# Changing a nanobody against a Streptomyces RelE/ParE family toxin

The target is a type II toxin-antitoxin system RelE/ParE family toxin from Streptomyces.

Target sequence: MSELYQVELEPEVTQWLDGLSDKHFGKVDDASGLLAELGPAMPMPLARPLRDGVWELRLVLGDIDARITYWIAPDRRIVFLTWFRKTQQHEEKQIARAVLARKQCEAEHGPADADFHRSASNGGMP

Starting nanobody, numbered sequentially along the chain: QVQLQESGGGLVQPGGSLRLSCAASGTGFIIKSAGWYRQAPGKERELVASILADGTTVYAESVEGRFTISRDNVKNTLYLQMNSLKPEDTAMYYCRDRFTGSWGQGTQVTVSS

Co-folded model of the target and the binder:
């Protein structure tokens, strides 16, 4: 097993997480920890590839079928891009939004030289 | 400190079954989110099965339908029931607690005819 991937959050995901109950945040944190360990090896059904390098992390939070979209950036980083509640069989608008977010993230940070750490709460994702 | 001890490995014929156990100890420590991993000679260690704190389970594609991960919170023990074993399942098997990052020392499983 290699070193852990470092999980980073775009503001949309940070804001969403800030609104979660402790119980629901704990579920996200737990799944994120497994993702940080496995990176691209994260198995179905928890992780699903979408397109253009974007993946989704799948969670059930009470009655909410939640999705967090992410991409695996250079230097063992995983960036959480967007989130959405799955309400339709096909969520093309949400996938397109995530792809755009990935492109913006990559353009702002560069593929290799972002000094990303962080972050808002030093507790981050445990 | 957390200590994890695997047991239950051994030599078994193809088609056979084994149940691995991972007993956890340590002040105040209870297994919640944990997994089983394996490493065959010359290969990288890989996930076999994981159980999250909420009970969600995931499995490597190569073992799905044959292996079952479970957790007994009273005995503070993680289990891996391995059925329909194949020679490809031969490996050293390790348990890992995800919150502490601790690994056990491993138990050997050998499947040969």
């Amino acid at each position: 097993m290699s070193e852990l991937y470092q999980v980073e959050l775009e503001p949309e995901v940070t804001q969403w997480l800030d609104g979660l109950s402790d119980k629901h945040f704990g579920k996200v944190d737990d799944a994120s920890g497994l993702l940080a360990e496995l990176g691209p090896a994260m198995p179905m059904p928890l992780a699903r590839p979408l397109r253009d390098g974007v993946w989704e992390l799948r969670l059930v939070l009470g009655d909410i079928d939640a999705r967090i979209t992410y991409w695996i950036a250079p230097d063992r980083r995983i960036v959480f891009l967007t989130w959405f509640r799955k309400t339709q069989q096909h969520e093309e608008k949400q996938i397109a939004r995530a792809v755009l977010a990935r492109k913006q993230c990559e353009a702002e940070h560069g593929p290799a030289d972002a000094d990303f750490h962080r972050s808002a709460s030093n507790g981050g994702m445990p | 400190q957390v200590q994890l001890q695997e047991s239950g490995g051994g030599l078994v014929q193809p088609g056979g079954s084994l149940r691995l156990s991972c007993a956890a100890s340590g002040t105040g420590f209870i297994i919640k989110s944990a997994g089983w991993y394996r490493q065959a000679p010359g290969k990288e260690r890989e996930l076999v099965a994981s159980i999250l704190a909420d009970g969600t389970t995931v499995y490597a594609e190569s073992v799905e339908g044959r292996f079952t991960i479970s957790r007994d919170n009273v005995k503070n023990t993680l289990y891996l029931q391995m059925n329909s074993l194949k020679p490809e399942d031969t490996a050293m098997y390790y348990c890992r607690d995800r919150f502490t990052g601790s690994w056990g020392q491993g138990t050997q499983v050998t499947v040969s005819s």

Every structure and outcome here comes from computation, so affinities are predicted rather than measured.

## Step 1: A53I/G101N

Problem: The binder's A53, in CDR2, hydrogen-bonds through its backbone to target D30, while G101 in CDR3 has no steady contact. What does A53I/G101N do?

Solution: Predicted affinity rises, and this becomes the current lead. I53 keeps the backbone bond and also packs against D30, N101 stays unengaged, and binder S50 loses its packing on target L34. The larger side chain at 53 may help, but the changes are not separated.

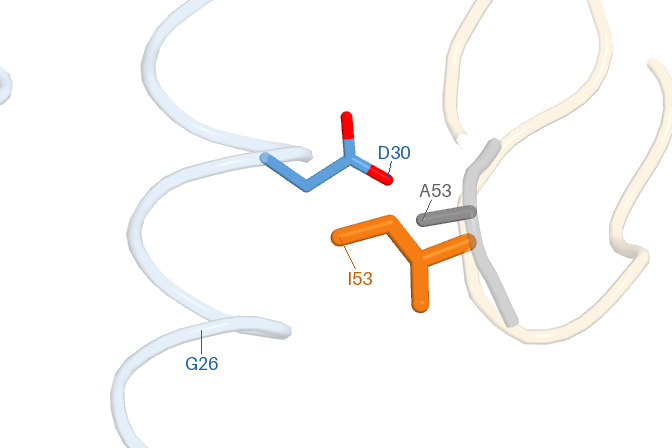
A53I beside target G26 and D30, with the old side chain gray, the new one orange and target residues blue. Dashes in these pictures mark polar contacts in a single prediction; the text follows the consensus of the predictions, so the two can differ.

## Step 2: S33P

Problem: In CDR1, the binder's S33 hydrogen-bonds to target D30. How does S33P fare?

Solution: It comes out behind in the prediction. P33 only grazes D30, and the pose shifts, bringing binder I53 against target K27. Proline cannot donate a hydrogen bond, which probably accounts for the loss.

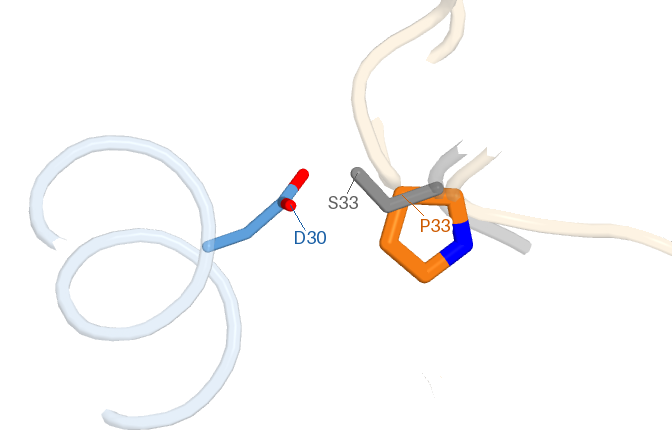
S33P beside target D30.

## Step 3: I53N/R98H

Problem: Binder I53 bonds to and packs against target D30. R98, in CDR3, forms a salt bridge with D30 and rests on target G33 and L34. What follows from I53N/R98H?

Solution: The variant is predicted to bind far worse, and no reliable pose emerges. Histidine is shorter than arginine and mostly neutral, so it may not sustain the salt bridge, though I53N could also contribute.

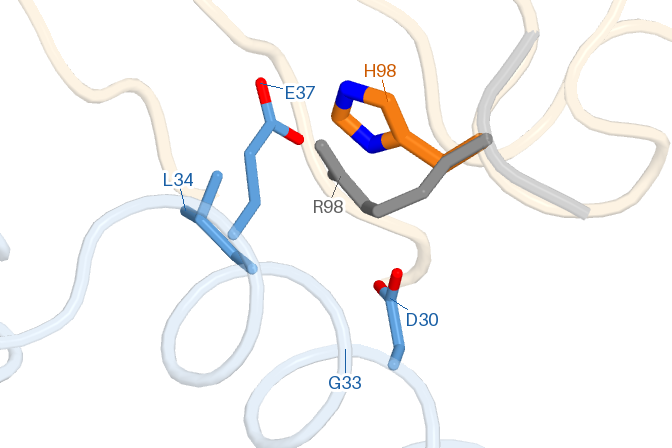
R98H, laid onto the earlier design's pose, with target D30, G33, L34 and E37.

## Step 4: T56K/R98Y

Problem: The binder's T56, in CDR2, packs against L46 in a target loop, and R98 pairs with target D30. What happens with T56K/R98Y?

Solution: Predicted affinity falls sharply, and the binder cannot be placed with confidence. Tyrosine offers D30 no positive charge, and lysine may suit a leucine neighbor poorly. Either could be responsible.

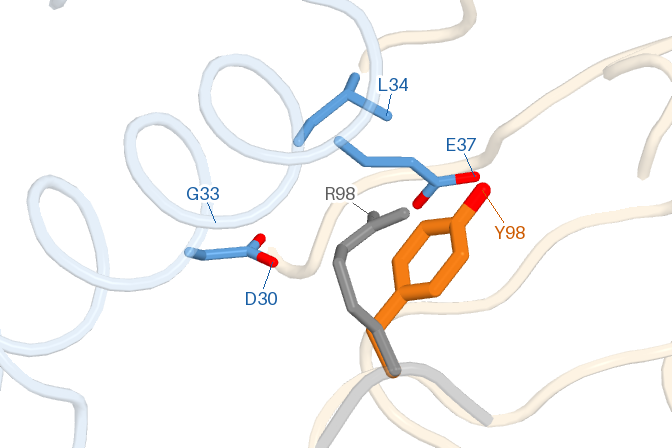
R98Y, superimposed on the earlier design's pose, with target D30, G33, L34 and E37.

## Step 5: Y59F

Problem: Y59, in the binder's CDR2, just brushes target P43. Does Y59F make a difference?

Solution: Predicted affinity is essentially unchanged, and the current lead stands. F59 brushes P43 just as lightly, suggesting that the tyrosine hydroxyl does little here.

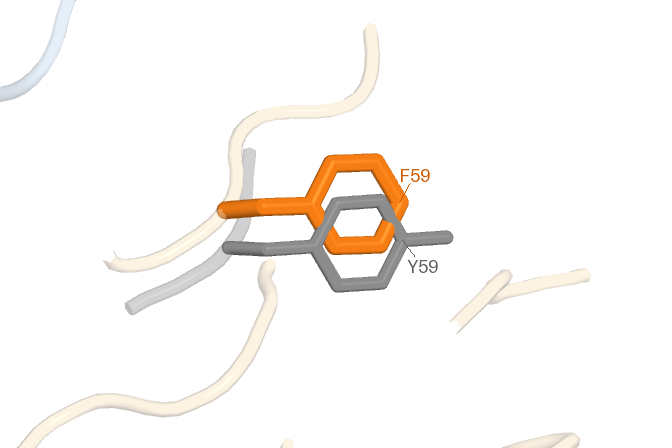
Y59F, with no target residue near enough to draw.

## Step 6: S33L/I53L

Problem: Binder S33 and I53 both hydrogen-bond to target D30, and I53 packs against it too. Where does S33L/I53L land?

Solution: It comes out far behind in the prediction, without a trustworthy pose. Leucine at 33 removes a hydroxyl and puts nonpolar bulk beside a charge, a plausible cause, although I53L may share the cost.

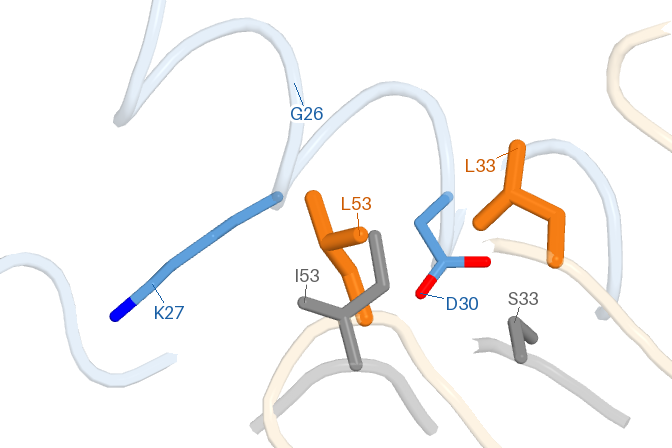
I53L and S33L with target G26, K27 and D30.

## Step 7: I53S/N101G

Problem: Binder I53 lies against target D30 and bonds to it through the backbone, while N101 has no lasting contact. What is the effect of I53S/N101G?

Solution: Predicted affinity falls a long way. S53 keeps the backbone bond and trades packing for another hydrogen bond to D30, and G101 remains unengaged. Packing may be worth more here than the added bond, or glycine may loosen CDR3.

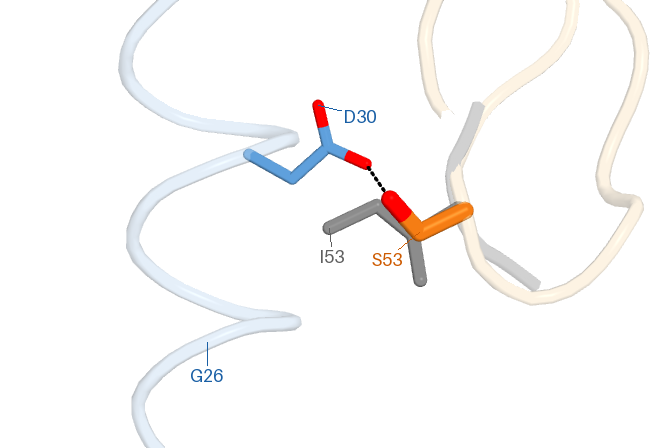
I53S beside target G26 and D30.

## Step 8: S50W

Problem: The binder's S50, in CDR2, hardly reaches L34 on the target helix. What does S50W do?

Solution: The variant is predicted to bind better and becomes the current lead. W50 packs against L34, and the pose shifts. In the binder's framework, Y37 moves its packing from target E37 to L38, and L47 gains target P43. In CDR3, R96 now packs against E37, while R98 leaves L34. The large ring probably covers a hydrophobic patch that serine leaves underused.

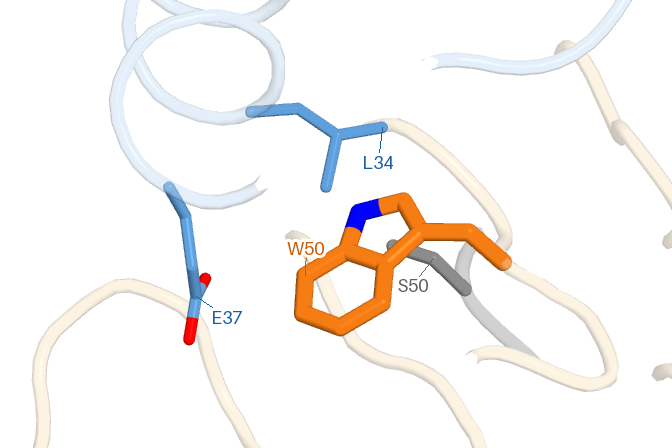
S50W with target L34 and E37.

## Step 9: Y59Q/R96Y

Problem: Binder Y59 skims target P43 and M44, while R96 packs against target E37 and forms a salt bridge with it. How does Y59Q/R96Y compare?

Solution: It is predicted to bind much worse. Q59 still skims P43, Y96 scarcely meets E37, and binder Y37 loses target L38. The missing salt bridge is the likelier cause, though Y59Q is not tested alone.

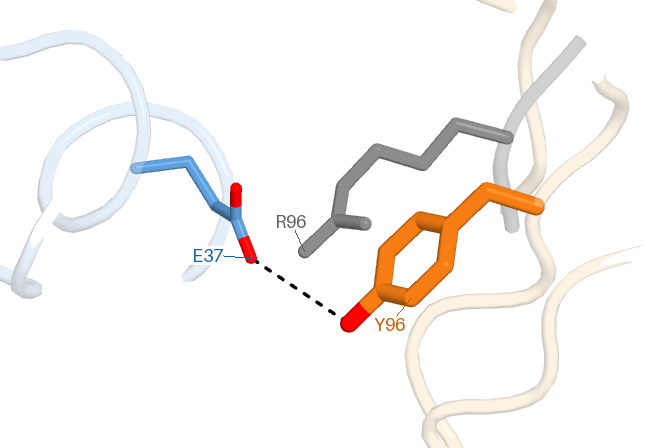
R96Y beside target E37.

## Step 10: I31L/T56V

Problem: The binder's I31, in CDR1, makes no steady contact, and T56 now only grazes target L46. What comes of I31L/T56V?

Solution: The pair comes out ahead in the prediction and is carried forward as the current lead. Neither L31 nor V56 touches the target consistently, and binder R98 loses a salt bridge with target D29. The contacts do not explain this gain.

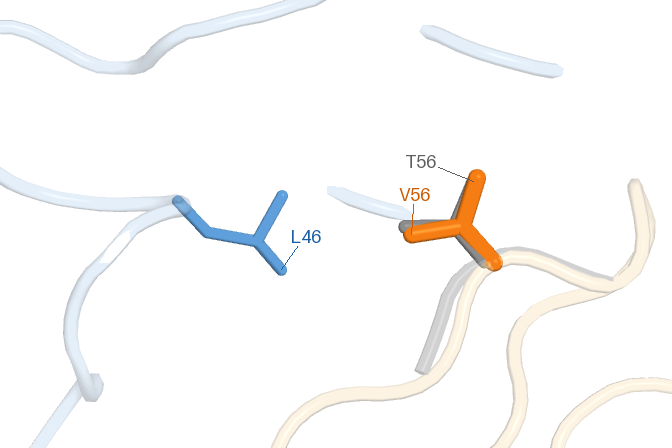
T56V near target L46.

## Step 11: R98V

Problem: Binder R98 forms a salt bridge with target D30, hydrogen-bonds to its backbone and packs on target G33. What happens with R98V?

Solution: Predicted affinity falls steeply. V98 makes no steady contact. This lone change suggests that the position needs arginine's reach and charge, which also fits the paired changes in steps 3 and 4.

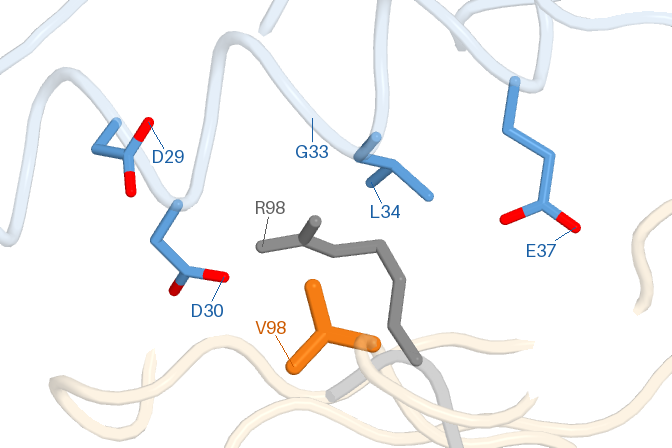
R98V with target D29, D30, G33, L34 and E37.

## Step 12: Y59Q/R96I

Problem: Binder Y59 sits lightly by target P43 and M44, and R96 pairs with target E37. How does Y59Q/R96I fare?

Solution: The variant comes out far behind in the prediction. Q59 brushes P43 and I96 has no steady partner, although binder R98 gains packing on target D30. A short, uncharged side chain probably cannot serve E37, but Y59Q again clouds the attribution.

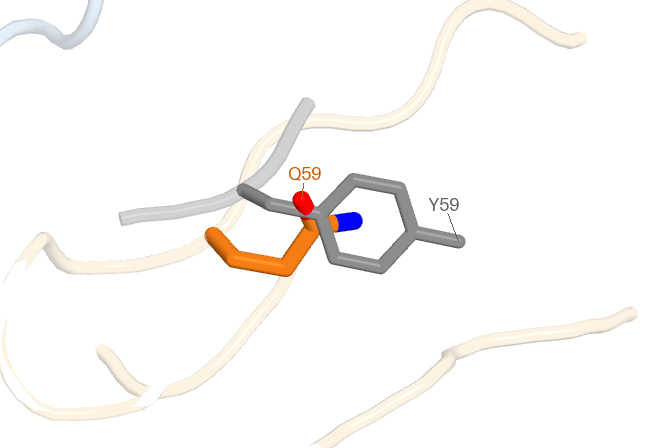
Y59Q, with no target residue within drawing range.

## Step 13: V58Y/R96Y

Problem: V58, in the binder's CDR2, packs against target P43 and L46, while R96 holds its salt bridge to target E37. What does V58Y/R96Y bring?

Solution: Predicted affinity falls heavily. The pose shifts, with Y58 on target L38 and P43 and Y96 out of steady contact. Binder V56 gains target L46, and R98 packs on target D29 and bonds to its backbone. However, binder Y37 and L47 both lose L38, and L47 loses P43. The bulkier Y58 may displace these framework contacts, compounding the lost salt bridge.

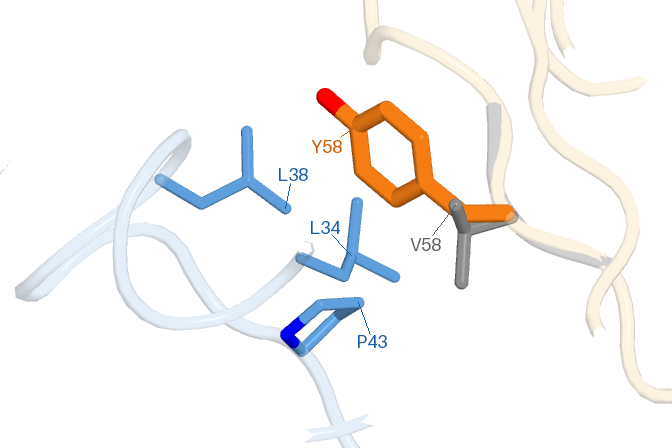
V58Y with target L34, L38 and P43, the old binder laid onto the new pose.

## Step 14: W50S

Problem: Binder W50 packs against target L34. With L31 and V56 now in place, what does W50S do?

Solution: It is predicted to bind worse. S50 barely reaches L34, binder Y37 loses target L38, and L47 loses target P43. New packing of binder L52 on target A31 and V56 on target L46 does not compensate. This mirrors step 8 and suggests that tryptophan also supports the neighboring framework contacts.

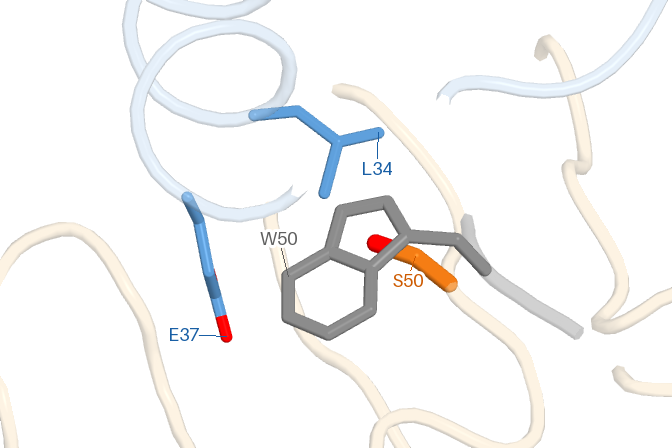
W50S with target L34 and E37.

## Step 15: I53L/D54E

Problem: In the binder's CDR2, I53 packs on and bonds to target D30, and D54 rests against target K27. Where does I53L/D54E land?

Solution: It comes out behind in the prediction. L53 and E54 keep the same contacts, and binder R98 adds packing on D30, so the contacts offer no clear explanation for the loss.

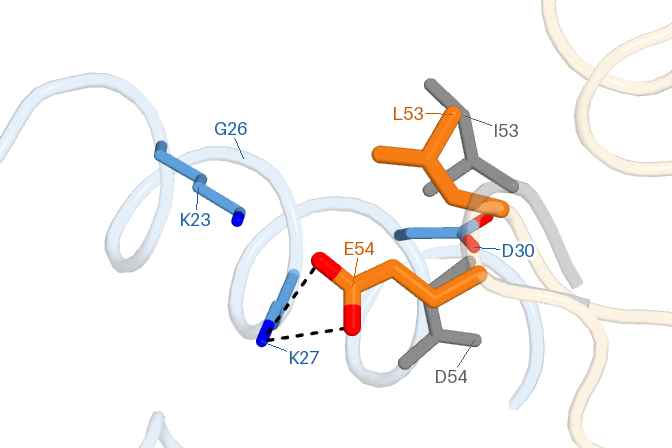
I53L and D54E with target K23, G26, K27 and D30.

## Step 16: S33G/L52A

Problem: Binder S33 hydrogen-bonds to target D30, and L52 in CDR2 packs against target L46. What follows from S33G/L52A?

Solution: The variant is predicted to bind far worse, and its placement is uncertain. Glycine removes the hydroxyl and alanine trims the hydrophobic side chain, so the interface may be weakened at either site or both.

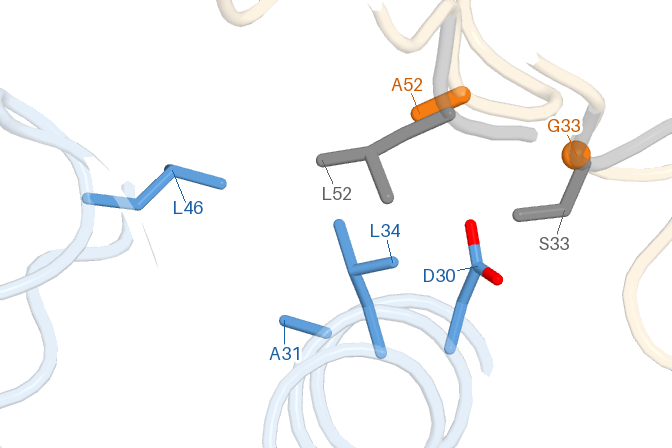
L52A and S33G, laid onto the earlier design's pose, with target D30, A31, L34 and L46.

## Step 17: D54N/R98M

Problem: Binder D54 lies against target K27, and R98 engages target D30 and G33. What is the effect of D54N/R98M?

Solution: Predicted affinity falls sharply, leaving no dependable pose. Methionine is long but neutral, so length alone may not suffice at 98. Removing the negative charge beside K27 could also play a part.

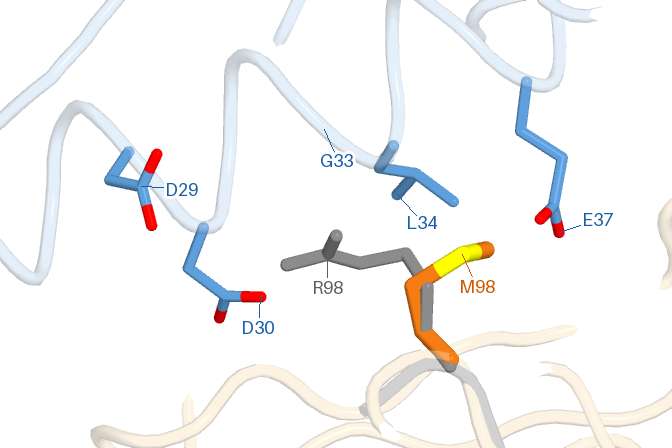
R98M, overlaid on the earlier design's pose, with target D29, D30, G33, L34 and E37.

## Step 18: R96F

Problem: Binder R96 lies along target E37 and forms a salt bridge with it. How does R96F fare?

Solution: It comes out far behind in the prediction. F96 only grazes E37, and binder Y37 loses its hydrogen bond to that glutamate. With nothing else changed, the result points to the charge pair as important, consistent with every other replacement tried at 96.

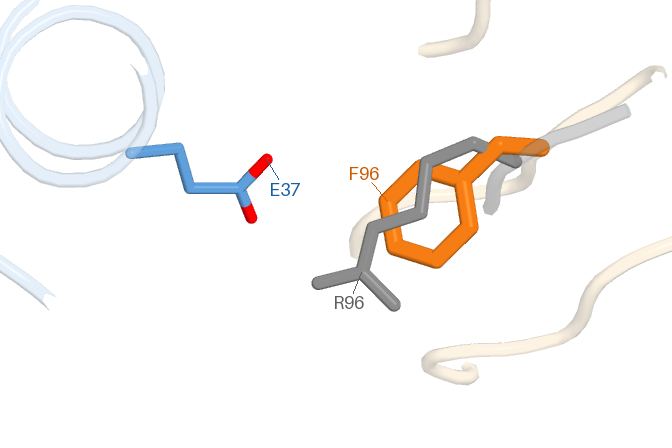
R96F beside target E37.

## The resulting design

The best design is the current lead from step 10, carrying I31L/S50W/A53I/T56V/G101N. It is predicted to bind far better than the starting nanobody, with a confidently modelled interface.

Final sequence: QVQLQESGGGLVQPGGSLRLSCAASGTGFILKSAGWYRQAPGKERELVAWILIDGVTVYAESVEGRFTISRDNVKNTLYLQMNSLKPEDTAMYYCRDRFTNSWGQGTQVTVSS

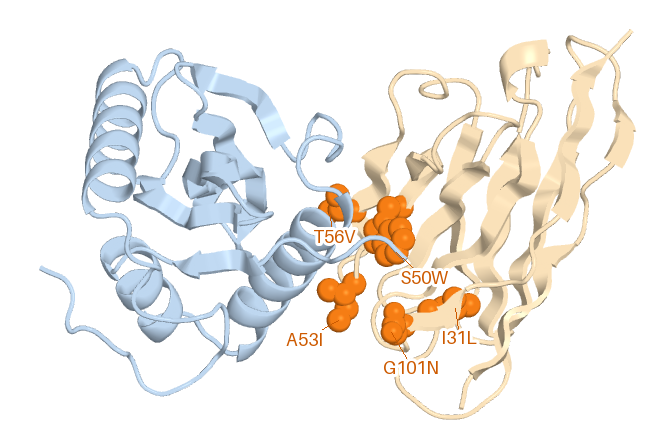
The whole final complex, with the target pale blue, the binder pale orange and side chains that differ from the start as orange spheres.

## What this target wants from a binder

The predictions favor arginines at binder positions 96 and 98, facing the acidic helix residues E37 and D30 of the target. Every variant lacking either arginine falls far behind. Around D30, they also favor serine at 33 as a hydrogen-bond donor and isoleucine at 53 for packing, although 53 is only ever changed alongside another position.

They also favor a large aromatic side chain, tryptophan, at binder position 50 against target L34. Binder Y37, L47, L52 and V58 extend this hydrophobic cover over target L38, P43 and L46, with Y37 also bonding to E37. Binder D54 and W103 add packing on target K27 and M1, respectively. Binder L31, V56 and N101 accompany predicted gains without steady contacts, and position 59 tolerates phenylalanine.

The predictions argue against neutralizing either arginine, removing the hydroxyl at 33, or shrinking W50 to serine.